Designing a minibinder against Gp37

The target is the Gp37 protein from Eubacteriales, or possibly one domain of it.

Target sequence: MTFNELQKLLMNETKELLKNMTFLDSNGRDTEILGYPQAADFNGLPGQDLLLQGKEVILPYFLVRLDRVEYRKKDADDKNLGSVVLEINICRCQKDGFYLLTAAIERITHRFLTDPFLQSFWCERAINISFPKKVTPSYFTGEIEMFWNMPELESGGIL

Starting minibinder, 77 residues: MPGPDHIRMGNMMANVIKEGDEFYVIILNEKYDPYVGSIKSIEENKEKYKEILKDMDVDYDDFIKQAKEIAKAIEAQ

Backbone model:
Amino acid sequence: MTFNELQKLLMNETKELLKNMTFLDSNGRDTEILGYPQAADFNGLPGQDLLLQGKEVILPYFLVRLDRVEYRKKDADDKNLGSVVLEINICRCQKDGFYLLTAAIERITHRFLTDPFLQSFWCERAINISFPKKVTPSYFTGEIEMFWNMPELESGGIL
Amino acid sequence: MPGPDHIRMGNMMANVIKEGDEFYVIILNEKYDPYVGSIKSIEENKEKYKEILKDMDVDYDDFIKQAKEIAKAIEAQ
Repeated sequence: MTFNELQKLLMNETKELLKNMTFLDSNGRDTEILGYPQAADFNGLPGQDLLLQGKEVILPYFLVRLDRVEYRKKDADDKNLGSVVLEINICRCQKDGFYLLTAAIERITHRFLTDPFLQSFWCERAINISFPKKVTPSYFTGEIEMFWNMPELESGGIL
Repeated sequence: MPGPDHIRMGNMMANVIKEGDEFYVIILNEKYDPYVGSIKSIEENKEKYKEILKDMDVDYDDFIKQAKEIAKAIEAQ
């Protein structure tokens, strides 16, 4: 079981948890909220297709950021602990976007507080939510910090 | 739809997963202290797991029966 596998599972699960919510781009059009591992990678294509305004379209997105990995050699078998931050970014142009952000966060936290399992991984009960005070004209941003156990299984747990 | 094939009994939550040719069970108590073993290992260490599960108000025979039923369902997929 690898830390990259956990990241992929979290991207997929987060996308499923948010799929029935309505996200808008900066032009007020319905859009899918896309997930990225570690950092956003827009490659410029969707925003550069909007010729009417001559400006890049601002898209809602989320990140699954691997923050810290701890491998410990102790008598306990489950010492591989990883901190992960889910960063959710909702366009500031969306009416009531902050309430949409908190609804998304509550949906994600409720999922993991009621069921800590994600395949062979499980999260600790401690989930920390923060709203960075950084000034960004484009987004309402929230962060969900979780702590994940990555067990070594006998036949498959090499990484 | 209902969540994944978890076992919820007494004060226990458990997940059954297939890894390679074996089925593993991840058992969490109320404090999320983990006990991990294959179904084979849990049966080979029955008395150990009876005590662990008793502390969580879980009957070993009920637990192992359900774990095997979930494993059988996973195999049928």

The site is mostly loop, taking in the target's stretch from Thr114 to Arg125 and a second segment around Leu153. The binder faces it with four strands. All structures here are computed, and every change in binding is a model's prediction rather than a measurement. Each candidate is compared with the parent, the best design up to that point, and every swap is in the binder.

1. If D5N were the only difference from the parent, would predicted binding remain the same? No, it would increase. The swap removes a negative charge from the binder's opening loop, but neither Asp5 nor Asn5 holds on to the target. Farther away, the binder's Tyr32 gains contact with the target's Glu124, so any benefit seems indirect. This candidate becomes the parent.

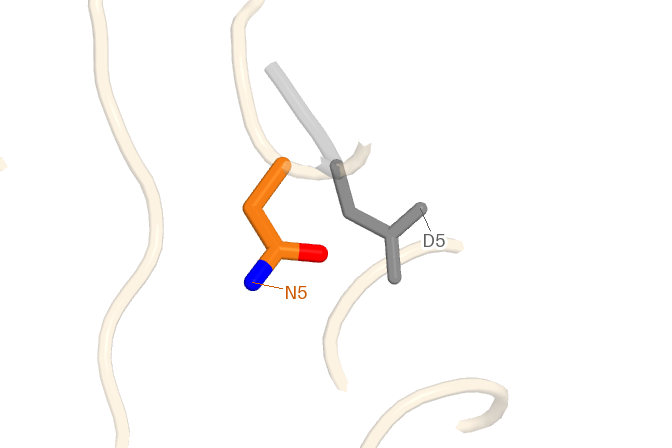
D5N, with no target residue near enough to draw; close-ups show the old side chain in gray, the new one in orange and target residues in blue. These views use one predicted model apiece and draw its polar contacts as dashes; the description keeps to bonds found in a majority of the models.

2. What is the expected affinity change for Y35F? A large decrease. Tyr35, in the binder's fourth strand, only grazes the target's Leu159, yet without its hydroxyl the model finds no reliable binding arrangement. So faint a contact does not explain the loss, and the hydroxyl may instead support the binder's own structure.

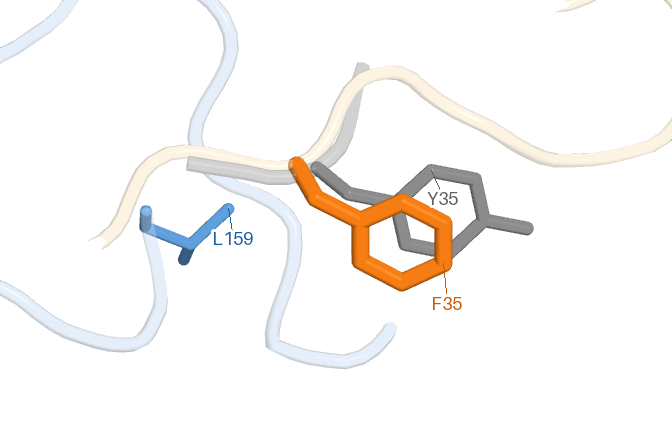
Y35F beside the target's Leu159.

3. What does R8M do to predicted affinity for the target? It lowers it. From the first strand, Arg8 hydrogen-bonds to the backbone of the target's Thr114. Methionine is also long and flexible, but its side chain cannot donate a hydrogen bond and finds no lasting contact. The polar tip is probably what counts.

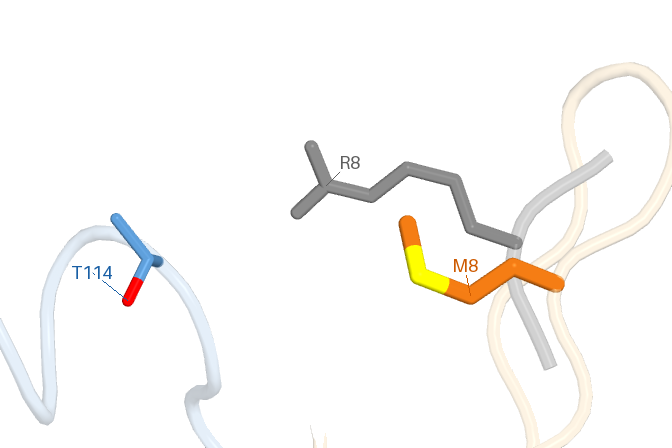
R8M beside the target's Thr114.

4. With N15L as the only change, would modelled binding hold steady? No, it would fall. Asn15, in the second strand, rests against the target's Phe117 and hydrogen-bonds to the backbone of Gln119. Leucine is similar in size but lacks the amide, and the complex becomes uncertain. Nonpolar bulk apparently cannot replace that bond.

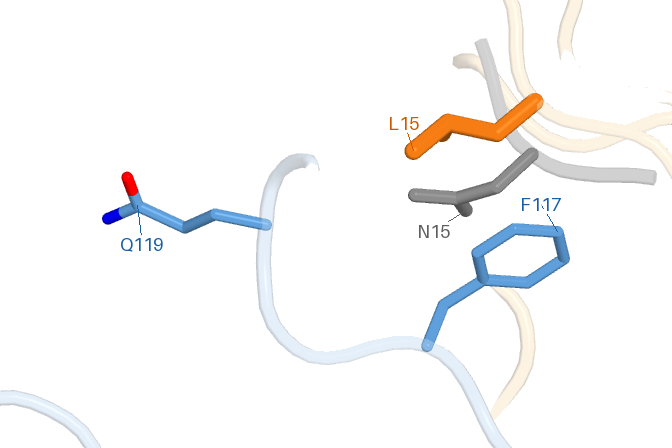
N15L with the target's Phe117 and Gln119.

5. What change in affinity is expected from A14G? A decrease. Ala14, also in the second strand, just brushes the target's Phe117, and with glycine the binder has no dependable placement. Glycine makes a backbone more flexible, so it may loosen a strand whose neighboring residues grip the target.

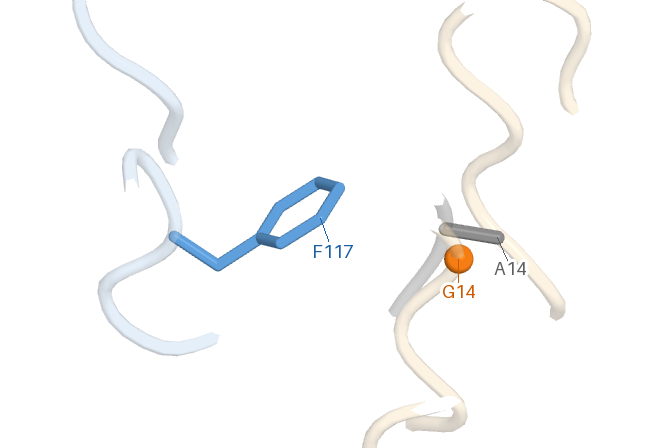
A14G near the target's Phe117.

6. How does V36Y affect predicted affinity? It leaves it about unchanged. Val36, in the fourth strand, lies at the fringe of the target's Pro151, Leu153, Ile158 and Leu159. Tyrosine settles against Pro151, but that firmer contact brings no clear benefit, and the parent keeps valine.

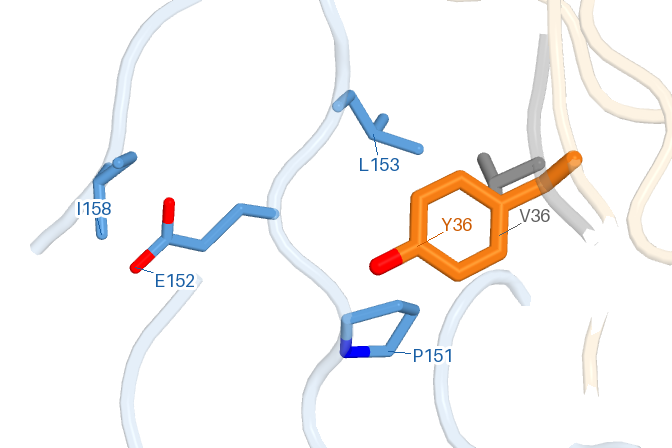
V36Y with the target's Pro151, Glu152, Leu153 and Ile158.

7. If N15G alone set a candidate apart, would predicted binding stay the same? No, it would drop sharply. Glycine has no side chain to lay against the target's Phe117 or to bond with Gln119, and no convincing complex emerges. It fares worse than leucine, perhaps because it gives up bulk and strand rigidity along with the amide.

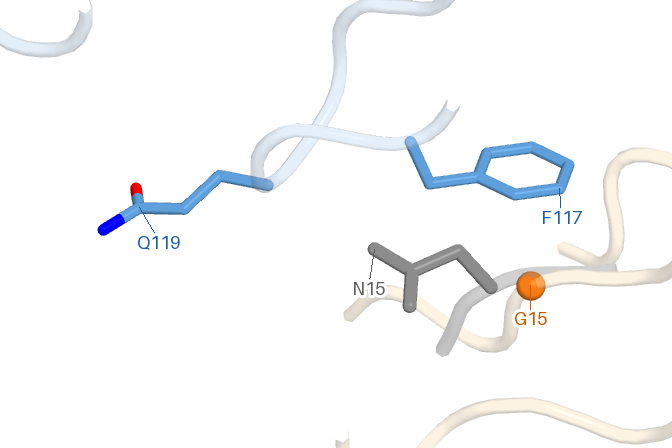
N15G with the target's Phe117 and Gln119.

8. What affinity change should we expect for Y35R? A large decrease. A flexible, charged chain replaces the ring that skims the target's Leu159, and the model cannot place the binder with confidence. Since neither a bare ring nor a polar chain substitutes, this position seems to need tyrosine's ring and hydroxyl together.

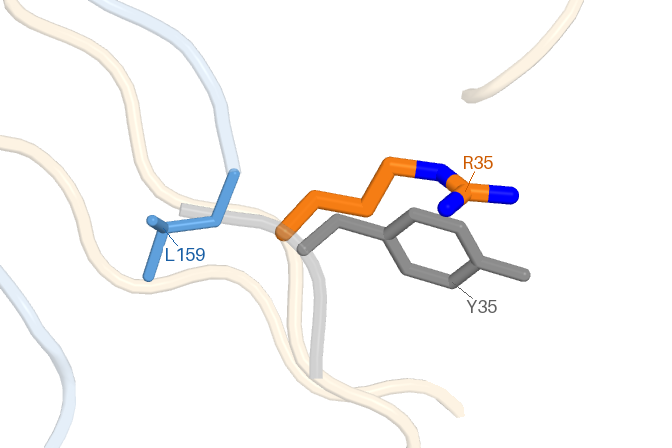
Y35R beside the target's Leu159.

9. What does L28P do to computed affinity? It lowers it greatly. Leu28, in the third strand, nestles against the target's Phe117 and Trp122, whose aromatic rings suit a nonpolar partner. With proline, the binding arrangement is unresolved. Proline has less reach and no backbone NH for strand pairing, so it probably harms both packing and fold.

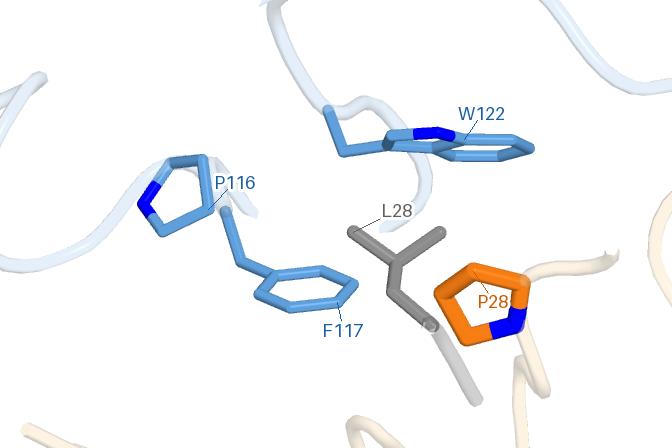
L28P with the target's Pro116, Phe117 and Trp122.

10. If M13L/N15K were the only differences from the parent, would predicted binding remain the same? No, it would decrease greatly. In the second strand, Met13 lies against the target's Pro116, while Asn15 engages Phe117 and Gln119. Leucine adds branching and lysine adds length and charge, leaving no trustworthy complex. Earlier results make losing Asn15 a likely cause, but the two swaps are not separated.

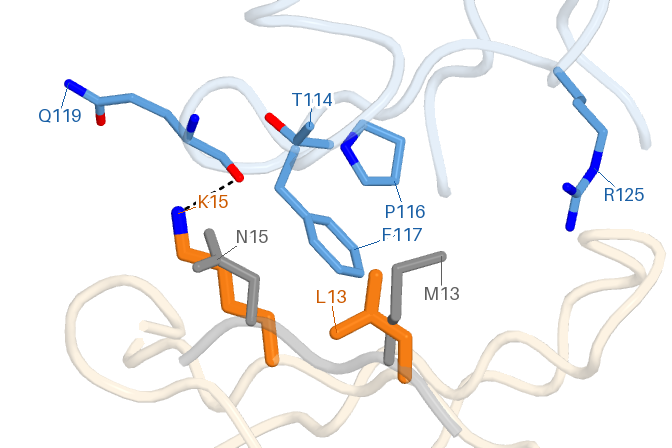
M13L/N15K with the target's Thr114, Pro116, Phe117, Gln119 and Arg125.

11. What is the expected affinity change for I17F/E19F? A large increase. Both positions lie in the second strand. Phe17 keeps isoleucine's contacts with the target's Gln119 and Ser120 and also reaches Leu153. Phe19 keeps glutamate's contact with Leu153 and adds the target's Met1. Elsewhere, the binder's Met13 picks up Phe117 and its Tyr32 picks up Trp122.

The rings plausibly cover the nonpolar patch at Leu153 better than a shorter chain and a charged one do, though neither swap can be credited alone. Both pass into the new parent.

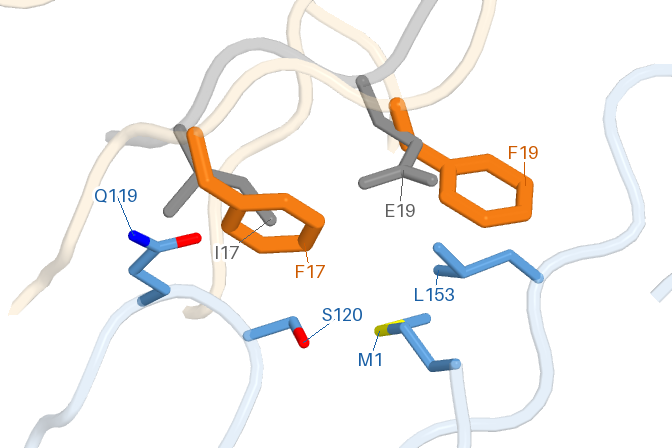
I17F/E19F with the target's Met1, Gln119, Ser120 and Leu153.

12. What does P2L do to predicted affinity for the target? It raises it. Pro2, in the opening loop, makes only glancing contact with the target's Asp115, whereas Leu2 sits against Thr114. A longer nonpolar side chain on a freer backbone probably helps the loop reach the target. The swap is carried forward.

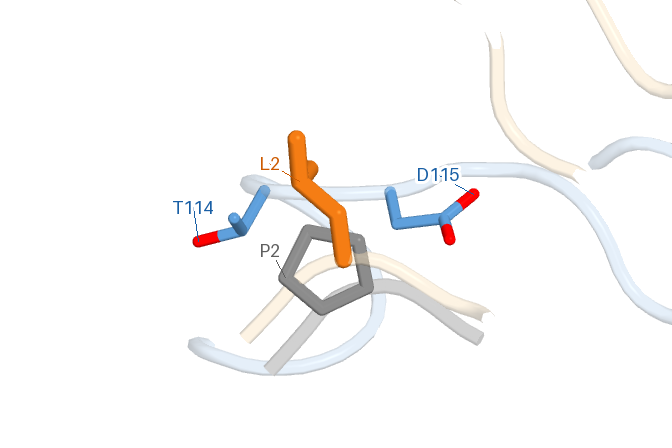
P2L with the target's Thr114 and Asp115.

13. With only G20K/K54A changed, would modelled binding remain the same? Yes, roughly. Position 20 is in a binder loop and position 54 in its second helix. Neither holds the target before or after, so adding a charge at one and removing it at the other has little to act on. The parent stands.

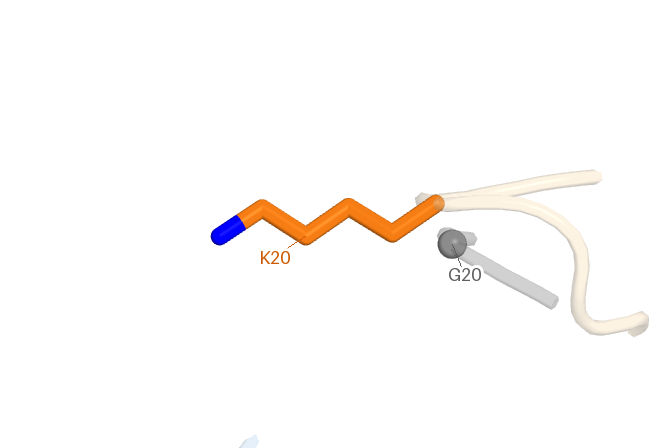
G20K, with no target residue near enough to draw.

14. What affinity change is expected for G20K by itself? None to speak of. Like glycine, lysine forms no persistent contact with the target from this loop. The result suggests that K54A is also close to neutral, and neither swap is kept.

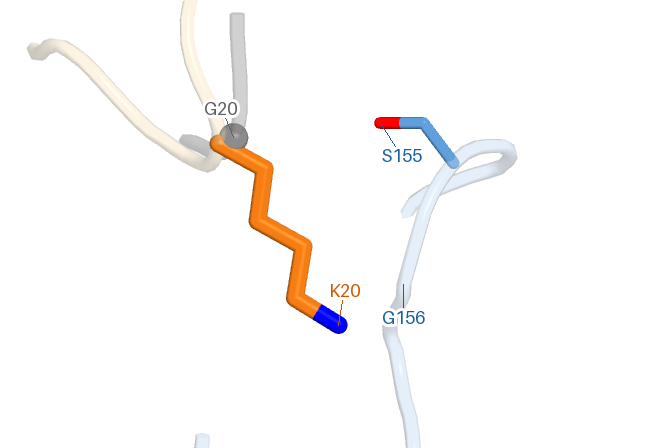
G20K near the target's Ser155 and Gly156.

15. How does V36L affect computed affinity? It lowers it greatly. Leu36 keeps the contact Val36 now has with the target's Pro151 and adds Leu153. However, the binder's Ile26 loses Ser120 and its Tyr32 loses Glu124. Leucine's shape may nudge the sheet out of position. Size alone is an unlikely cause, since the larger tyrosine is tolerated in an earlier parent.

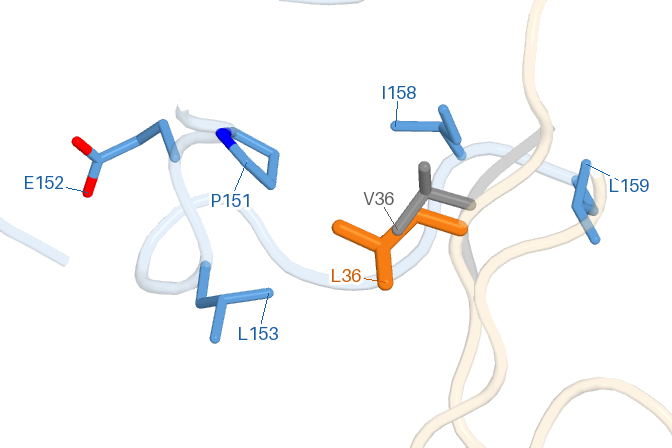
V36L with the target's Pro151, Glu152, Leu153, Ile158 and Leu159.

16. If A14L were the sole change, would predicted binding stay level? No, it would fall steeply. Where alanine lightly touches the target's Phe117, leucine leaves the model without a credible complex. In a strand, this side chain should point opposite to those of Met13 and Asn15, so it may crowd the binder's interior. With glycine also unfavorable, alanine seems the best fit of the three.

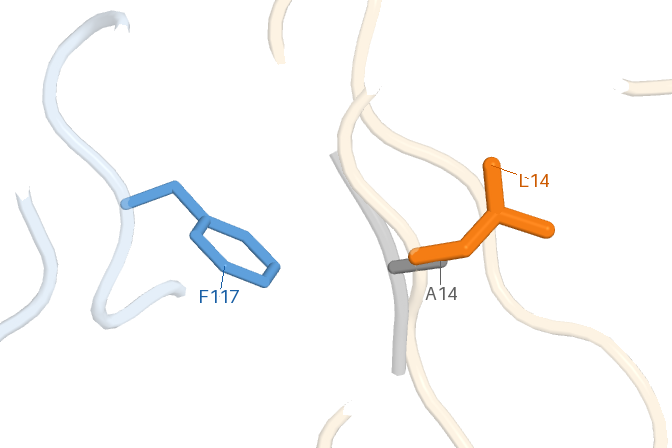
A14L near the target's Phe117.

17. What is the expected affinity change for G20K/V36L? A large decrease. Lys20 still has no firm contact. Leu36 touches the target's Pro151, Leu153 and Ile158 and forms a backbone-to-backbone hydrogen bond with Ile158, while the binder's Tyr35 settles on Leu159. But the binder's Tyr32 lets go of Pro116, Glu124 and Arg125. The single swaps point to V36L, whose local gains seem to cost contacts elsewhere.

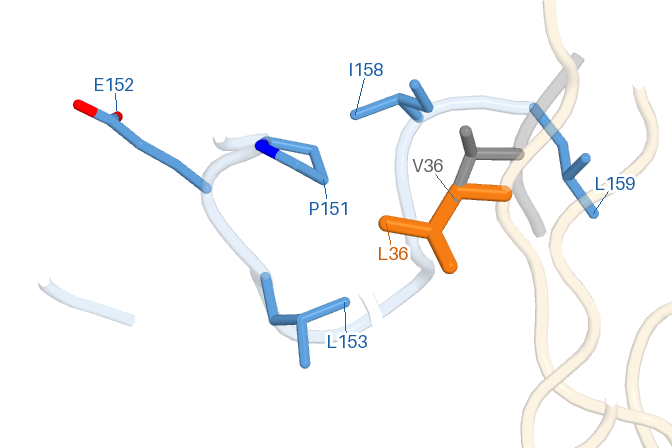
V36L with the target's Pro151, Glu152, Leu153, Ile158 and Leu159.

18. What does Y32R/V36L do to predicted affinity? It lowers it greatly. Tyr32, in the fourth strand, lies against the target's Pro116, Trp122, Glu124 and Arg125. Arginine gives up Trp122 and hydrogen-bonds to the backbone of Phe112, Leu113 and Cys123, while bringing its positive charge close to Arg125. Leu36 again adds Leu153, and the binder's Leu2 gains Asp115 as its Phe17 loses Gln119. V36L causes a large drop alone, so arginine need not be to blame.

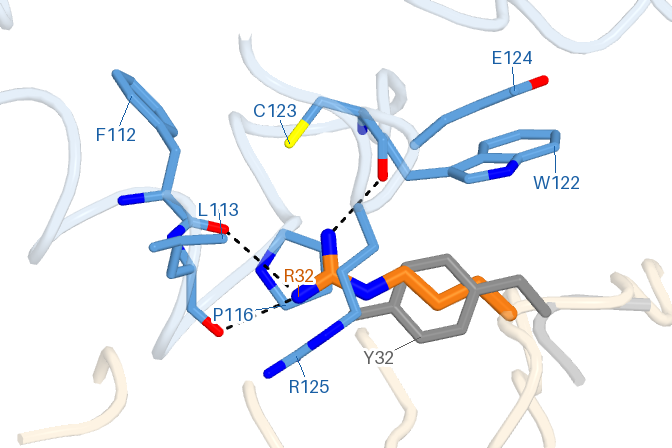
Y32R with the target's Phe112, Leu113, Pro116, Trp122, Cys123, Glu124 and Arg125.

19. If M1R/Y32R were the only differences, would predicted binding remain the same? Yes, more or less. At the binder's tip, Met1 grazes the target's Thr114 and Asp115, and Arg1 grazes only Asp115. Arg32 bonds to the target's backbone as before, now including Glu124. Losing Trp122 and sitting near Arg125 may offset those bonds, though neither swap is tested alone. The parent is retained.

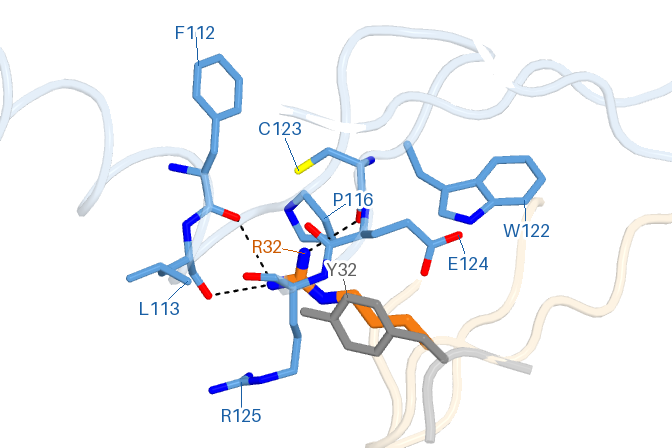
Y32R with the target's Phe112, Leu113, Pro116, Trp122, Cys123, Glu124 and Arg125.

The best design overall is candidate 12, carrying P2L/D5N/I17F/E19F. Its modelled interface is confident, and it is predicted to bind far better than the starting design.

Final sequence: MLGPNHIRMGNMMANVFKFGDEFYVIILNEKYDPYVGSIKSIEENKEKYKEILKDMDVDYDDFIKQAKEIAKAIEAQ

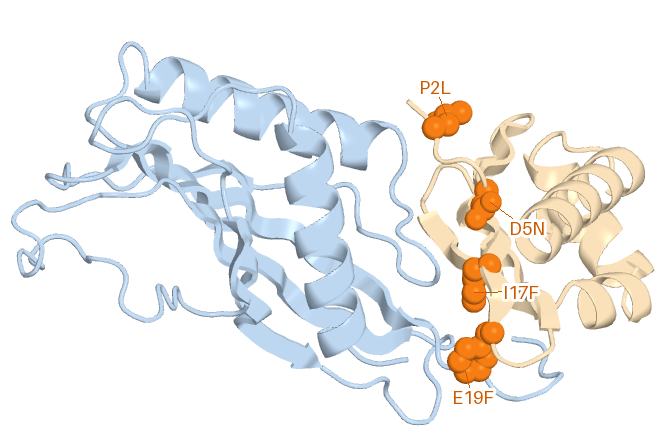
The final complex, with the target in pale blue, the binder in pale orange and the side chains that differ from the start as orange spheres.

The predictions favor nonpolar cover over two parts of this target. Around its Pro116, Phe117 and Trp122, the binder supplies Met13, Ile26, Leu28, Tyr32 and Pro34. Around its Leu153, the binder supplies aromatic rings: Phe17 and Phe19, which together bring the largest predicted gain, and Tyr24, which also bonds to the backbone of the target's Glu154.

Beside that packing, the predictions favor hydrogen-bond donors aimed at the target's backbone, with the binder's Arg8 reaching Thr114 and its Asn15 reaching Gln119. The binder's His6 and the backbone of its Gly3 also bond to the target's Asp115, although neither is varied here. In the opening loop, leucine is preferred at position 2 and asparagine at 5.

The predictions also favor keeping the binder's Ala14, Tyr35 and Val36, modest as their contacts are, while positions 20 and 54 tolerate the swaps tried. They argue against glycine or proline at the strand positions tested, leucine at 14 or 36, and removing the polar groups at 8, 15 or 35. On this target, an added contact appears most useful when the rest of the interface stays in place.